Reshaping a nanobody against TusB/DsrH

The target was TusB/DsrH, a sulfur relay protein from Ferrimonas. Its site combined the face of a helix with neighbouring strands and loops, and the binder was a 115-residue nanobody. Every structure and binding effect described here was predicted by computation, not measured.

Target sequence: MTVLHTLSRLAGSPAALADTLAYLTPGSALMLYQDAVAMAAQPRFAEVLAPYSLFLLGPDLQARGLTAVLPATTVDYPGFVALTLQYDNVQAW

Starting nanobody: QLQLVESGGGLVQAGGSMRLSCAASRNIIDYVTGWHRQAPGKQRELVAKIALGLTRYADSVKGRFTISRDNTKNTVYLQMNSLKVEDTAVYYCAARDVYLGRWYWGQGTQVTVSS

Here is the predicted structure of the unmutated complex.
């Protein structure tokens, strides 16, 4: 019924990211963690990510020395766990 | 590496109660833990899950089942009240490592509800 979508890898380009997310309904919850947080630190991904309710794992940003420049909710590790509970399913891309 | 062992299943009459336990081999504070069930000829389905004091239940069990977790004992419980014949299934304890995306499953315990 409700799904939390997750990405853990950095897309090679905005076009590649758009292809990955082609079937994802606008407004969906999208969690970026691991290397994928880097996409929230680069304005070139803003248009592709704008349709979604974006979440970021703060520790992964910090570990990479990154600052998010796109609108997003930043969560810590316990927040990520709680977020996955709030949805019926978790779908990795 | 994480092992889950269920206990407490068996035969119970409809309307009765049963409590399942799931012992984990290590600390589970950072896991989403819960119970799934599989009836004969059906797909495995979520029953209940718990993390950080928050719970989520399948509609079919709301008001009858209660999940709880004791992090100091690394144990997850399922209290099943007002049992129905359609609750008959193998019940599996599950844990999900959210960061690695890994699932851990117990071997299952049979619950049989007779009329």

Residues are numbered sequentially along each chain, not by an antibody scheme. At the start, the nanobody's binding loops CDR2 and CDR3 made the contacts. A script chose the swaps, each made in the nanobody that was then the running best.

Trial 1 made three CDR2 swaps, p.Leu52Arg/p.Leu54Ile/p.Arg56Trp, and the predicted change in binding was a large decrease. Both leucines had rested on the target helix, while Arg56 had formed a salt bridge with target Asp88. The variant could not be placed reliably, and no single swap could be blamed.

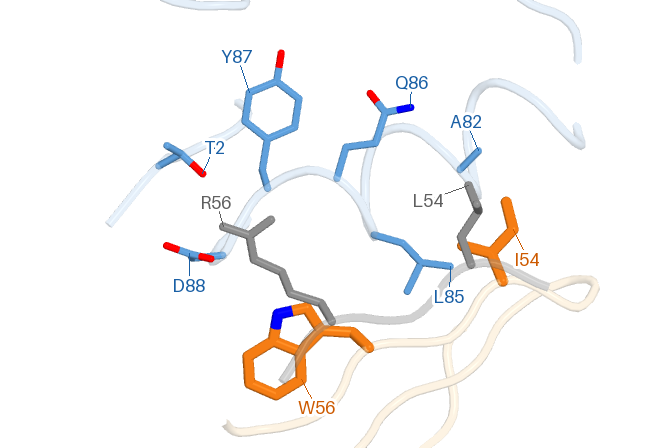
The swaps p.Arg56Trp/p.Leu54Ile near target Leu85, Gln86 and Asp88, with old side chains gray, new ones orange and target residues blue. Only one of the repeated predictions is pictured each time, with dashes for its possible hydrogen bonds; the discussion ignores those that don't recur across predictions.

In trial 2, p.Leu54Trp put predicted affinity far below the running best. Leu54 had leaned against target Leu85. No convincing pose emerged with tryptophan, whose double ring may have been too bulky there.

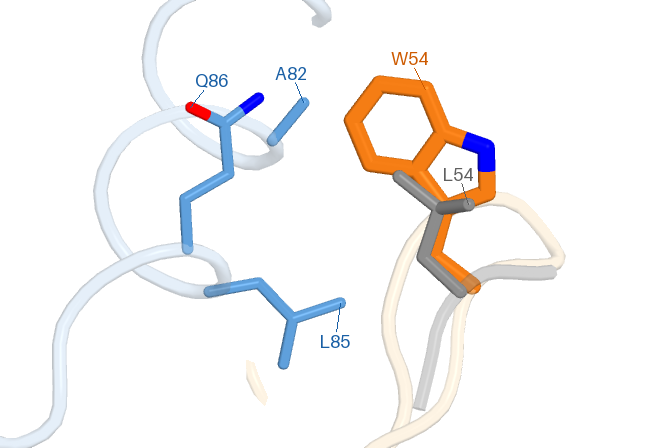
The swap p.Leu54Trp near target Ala82, Leu85 and Gln86.

The modelled effect of p.Arg56Asn on affinity, in trial 3, was detrimental. Besides its salt bridge, Arg56 had hydrogen-bonded to the backbone of target Gln86. The new pose was uncertain, but a short, neutral asparagine could offer neither the reach nor the charge.

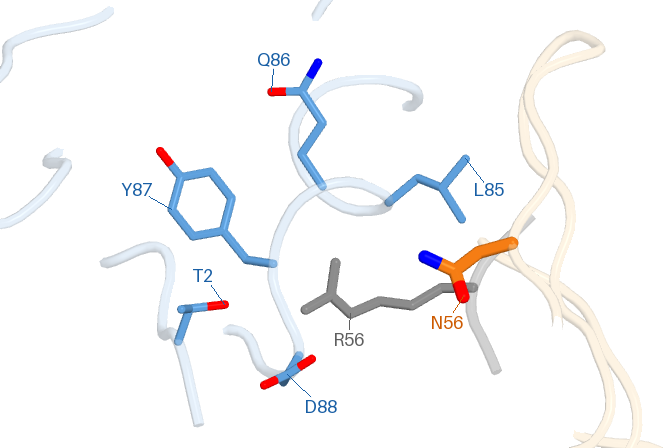
The swap p.Arg56Asn near target Gln86, Tyr87 and Asp88.

According to the model, trial 4's p.Tyr99Arg likely diminished binding greatly. This CDR3 tyrosine had nestled among target Tyr33, Gln34, Leu57, Asp60 and Tyr77, with hydrogen bonds to Gln34 and Asp60. Arginine gave no dependable pose, suggesting that the loop, as it then stood, relied on the ring.

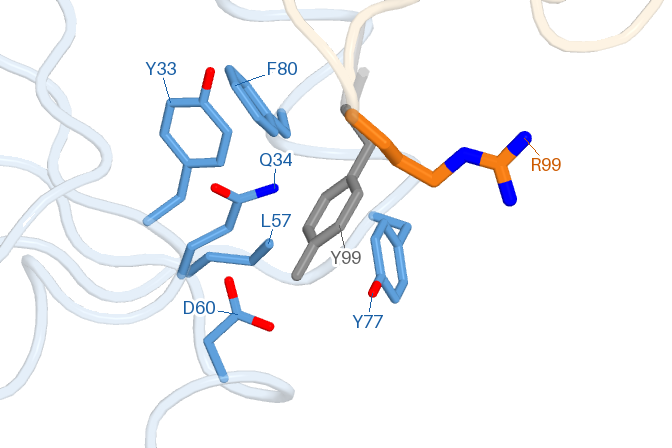
The swap p.Tyr99Arg among target Tyr33, Gln34, Asp60 and Tyr77.

Relative to the running best, p.Leu52Glu in trial 5 sharply weakened the predicted association. Leu52 had covered target Pro78, Val81 and Ala82. The complex could not be modelled with confidence, perhaps because burying a carboxylate against that nonpolar patch was costly.

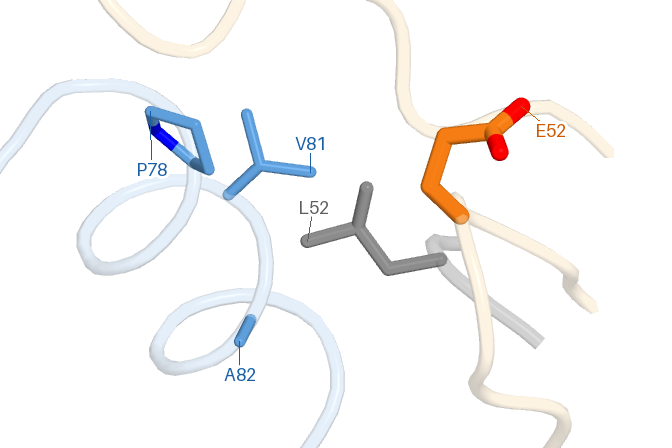
The swap p.Leu52Glu beside target Pro78, Val81 and Ala82.

For p.Gly101Asn in trial 6, the computed change in binding was a large increase. The CDR3 glycine had made no lasting contact, and asparagine only grazed target Tyr33 and Ala92, while binder Val98 lost touch with target Val81. These contacts did not explain so large a gain. The swap was carried forward.

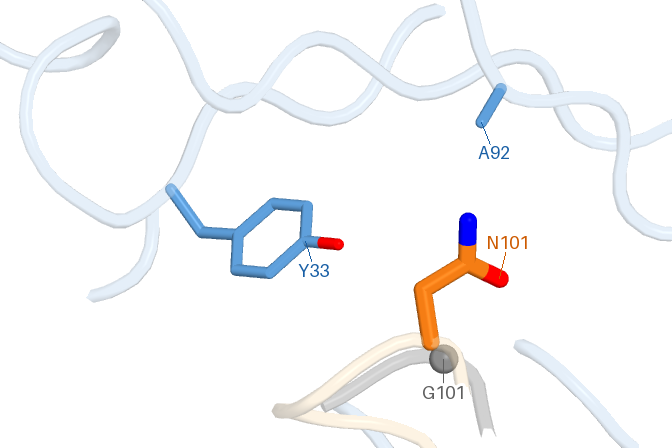
The swap p.Gly101Asn near target Tyr33 and Ala92.

Trial 7, p.Lys49Gln, brought a decline in predicted affinity from the running best. The CDR2 lysine had hydrogen-bonded to the backbone of target Thr84 and Tyr87. Glutamine still touched target Leu85 but lost those bonds, and binder Arg56 shed contacts too. Lysine's long, positively charged side chain probably suited the backbone carbonyls better.

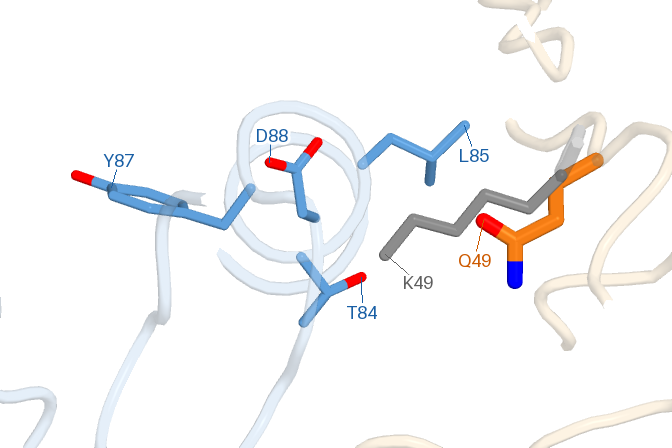
The swap p.Lys49Gln near target Thr84, Leu85 and Tyr87.

In trial 8, the expected effect of p.Arg96Phe on affinity was beneficial. Both residues lay against target Val90 from CDR3, and binder Val98 regained target Val81. A nonpolar ring was plausibly a better partner for valine than a charged side chain. This became the running best.

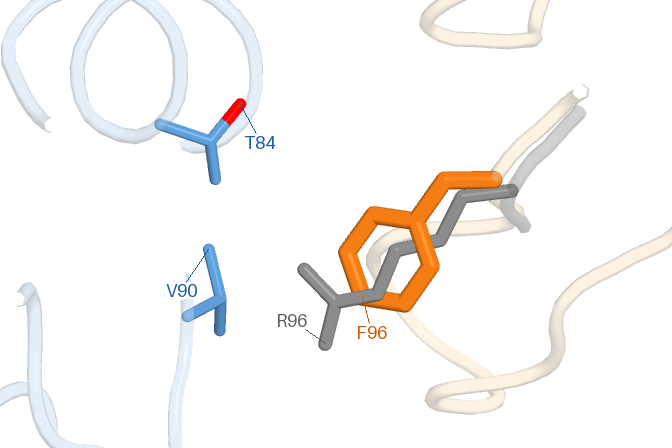
The swap p.Arg96Phe beside target Thr84 and Val90.

By the model's account, p.Thr55Ile/p.Val98Phe/p.Trp103Asn in trial 9 likely enhanced binding. In CDR3, Phe98 kept valine's contacts with target Phe80, Val81 and Thr84 and added a backbone hydrogen bond to target Tyr33. Asn103 bonded to the backbone of target Val90, where tryptophan had made no stable contact. In CDR2, Ile55 merely brushed target Leu85, as threonine had, while Leu52 left target Pro78 and Val81, and Arg56 gained bonds to the target backbone. The credit could not be divided, and all three swaps were kept.

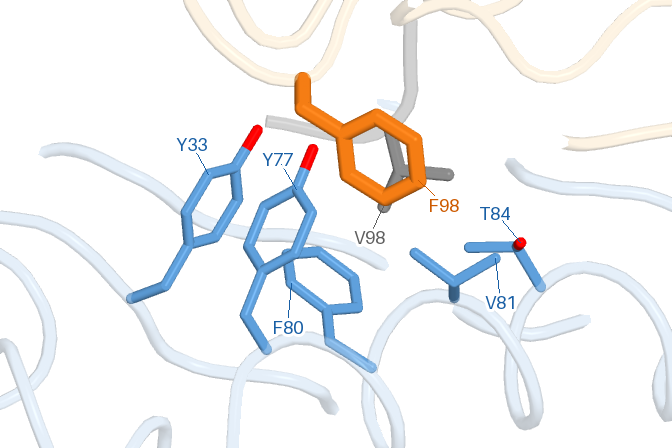
The swap p.Val98Phe among target Tyr33, Phe80, Val81 and Thr84.

With p.Asp30Glu in trial 10, predicted affinity showed no real departure from the running best. Neither acid made sustained contact with the target from this CDR1 position, and Asp30 stayed.

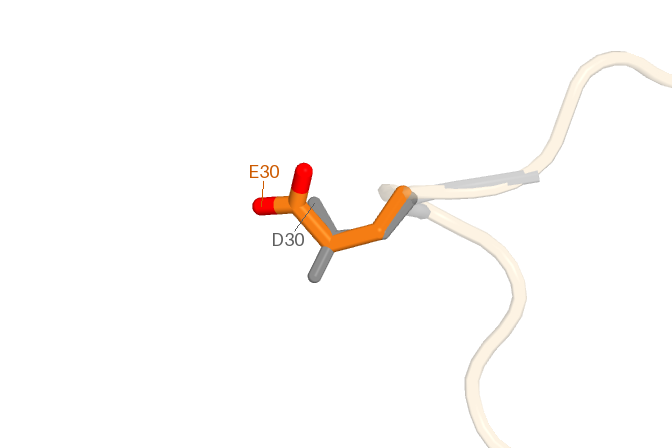
The swap p.Asp30Glu, with no target residue close enough to draw.

The computed effect on affinity of trial 11's p.Val32Tyr was unfavorable. The CDR1 valine had touched target Leu85, whereas tyrosine reached target Thr84 and Val90. Binder Leu54 lost its hold on target Val81 and Ala82, so the larger ring may have unsettled nearby packing, despite some new contacts elsewhere.

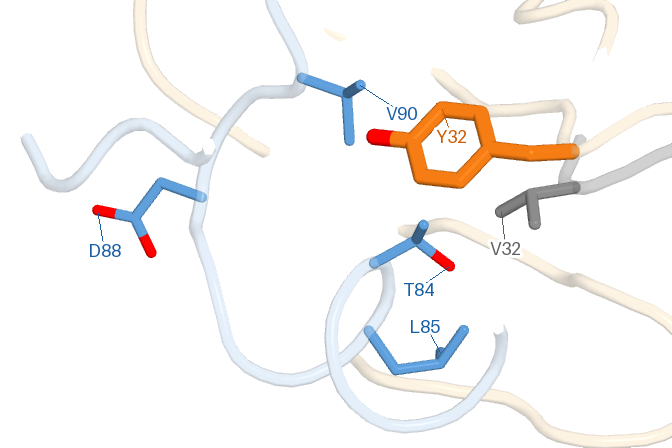
The swap p.Val32Tyr near target Thr84, Leu85 and Val90.

Trial 12 repeated p.Tyr99Arg, which the model now said likely had little or no effect on binding. By then Tyr99 made only a backbone hydrogen bond to target Gln34, and arginine preserved it. The ring's earlier packing was already gone, which could explain the contrast with trial 4. Tyrosine was retained.

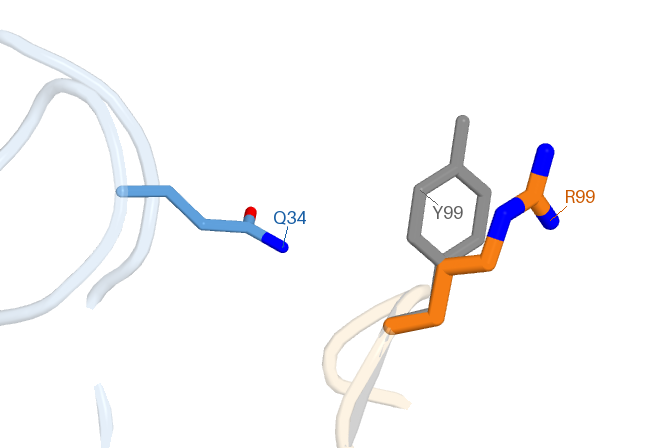
The swap p.Tyr99Arg beside target Gln34.

Compared with the running best, p.Asn103Val in trial 13 greatly weakened the modelled association. Valine's side chain cannot form hydrogen bonds, and the link to the backbone of target Val90 disappeared. Binder Arg56 also lost its bonds to the backbone of target Leu85 and Tyr87.

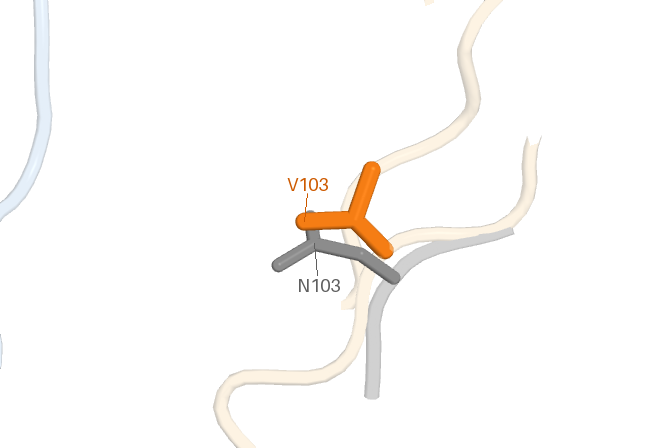
The swap p.Asn103Val, with the old binder laid onto the new pose and no target residue near enough to draw.

For p.Asn103Thr in trial 14, the predicted change in binding was a steep decrease. The bond to target Val90 vanished again, as did one from binder Asn101 to target Ser8. Threonine is polar, but its hydroxyl perhaps lacked the amide's reach.

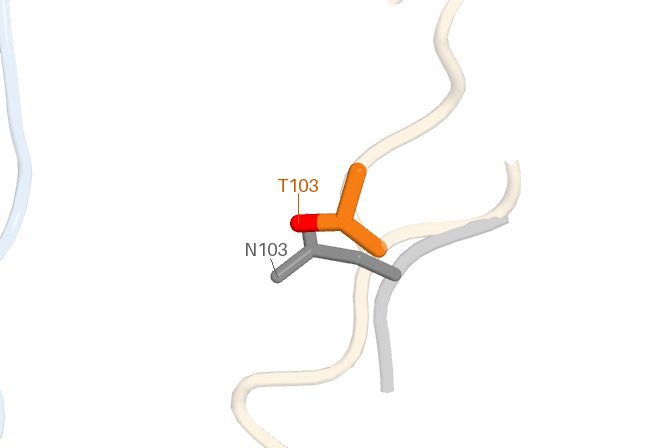
The swap p.Asn103Thr, with the old binder overlaid on the new pose.

In trial 15, p.Asn103Met left computed affinity far short of the running best. Methionine found no lasting contact, and binder Arg56 lost the same bonds as with valine. Length without the amide was apparently insufficient too.

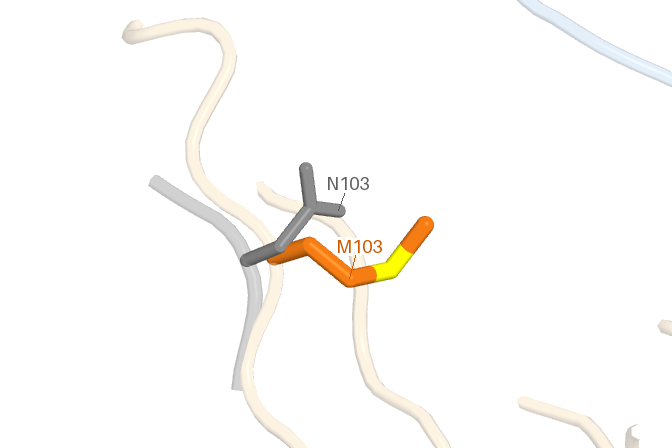
The swap p.Asn103Met, with the old binder superimposed on the new pose.

The expected effect of p.Val32Thr/p.Leu54Tyr/p.Phe96Met on affinity, in trial 16, was strongly detrimental. Phe96 had by now been touching target Thr6, Thr84 and Val90, and methionine held none of them. Thr32 only skimmed the target helix, while Tyr54 added target Leu85 to leucine's contacts. The whole pose shifted, leaving each swap's share unclear.

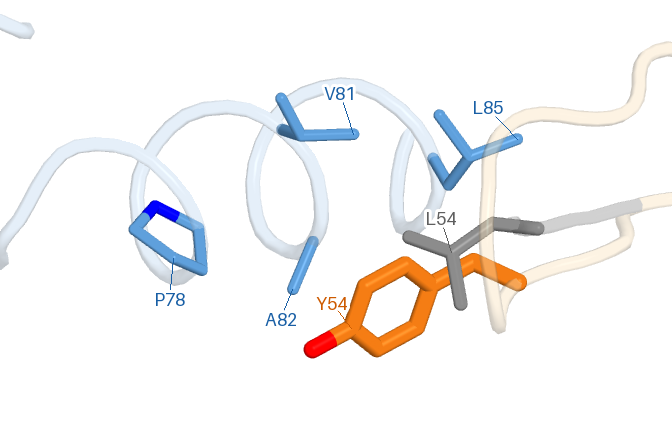
The swap p.Leu54Tyr near target Val81, Ala82 and Leu85.

Going by the model, trial 17's p.Asn101Asp likely diminished binding severely. Asn101 had settled into hydrogen bonds with target Thr6, Ser8 and Tyr33, plus the backbone of target Thr6 and Trp93. Aspartate kept the first group but traded those backbone bonds for one at Ser8. Its side chain accepts hydrogen bonds but cannot donate them, and its charge may have been poorly accommodated.

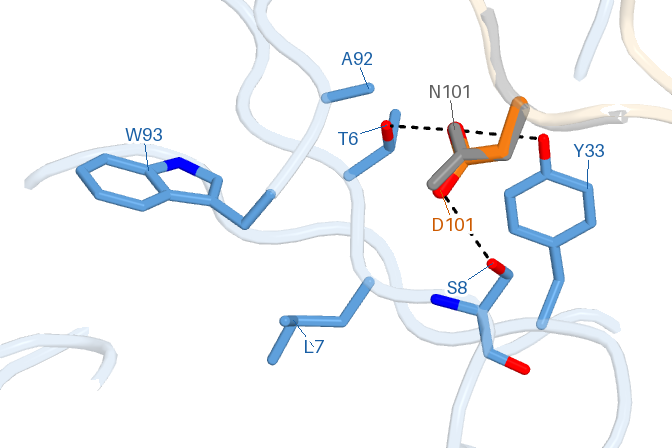
The swap p.Asn101Asp among target Thr6, Ser8, Tyr33 and Trp93.

Relative to the running best, p.Gly53Asp/p.Phe96Arg/p.Asn101Arg in trial 18 greatly weakened the predicted association. Gly53 in CDR2 had made no regular contact, but the other swaps removed the ring on target Val90 and the amide beside target Thr6 and Ser8. Without a trustworthy pose, those losses were only plausible causes.

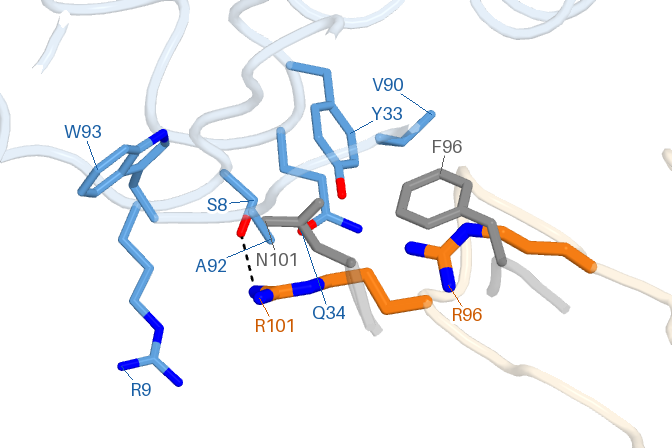
The swaps p.Asn101Arg/p.Phe96Arg near target Ser8, Tyr33, Val90 and Trp93.

The best design overall came from trial 9. It carried p.Thr55Ile/p.Arg96Phe/p.Val98Phe/p.Gly101Asn/p.Trp103Asn, had a confidently modelled interface, and was predicted to bind far better than the start.

Final nanobody: QLQLVESGGGLVQAGGSMRLSCAASRNIIDYVTGWHRQAPGKQRELVAKIALGLIRYADSVKGRFTISRDNTKNTVYLQMNSLKVEDTAVYYCAAFDFYLNRNYWGQGTQVTVSS

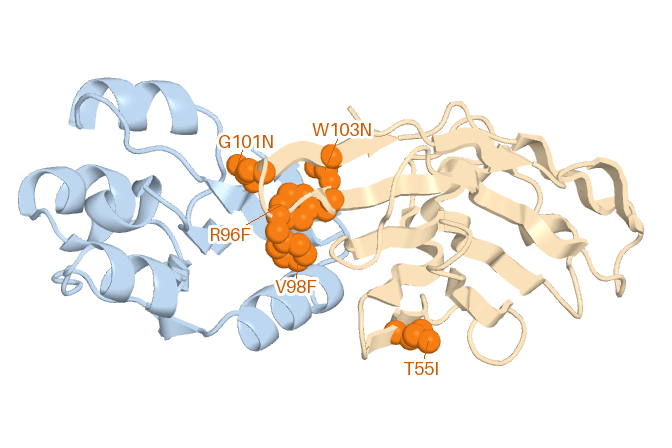
The final complex, with the target pale blue, the binder pale orange and side chains that differ from the start as orange spheres.

Against this target, the predictions favored nonpolar packing combined with hydrogen bonds to exposed backbone. Binder Val32, Leu54 and Phe98 covered the target helix from Phe80 to Leu85, and binder Phe96 lay against target Val90. Long, positive side chains suited binder positions 49 and 56, near target Tyr87 and Asp88. Asparagine was preferred at binder positions 101 and 103, where its neutral amide could engage the target's Thr6 and Ser8 region and Val90 backbone, respectively.

The predictions argued against bulky rings at binder positions 32 and 54, shorter neutral residues at 49 and 56, an acid at 52 while it faced the helix, and even close substitutes for either asparagine. Binder position 99 seemed to need its ring only while that ring was packed, so a position's preferences deserve another look once its neighbours change.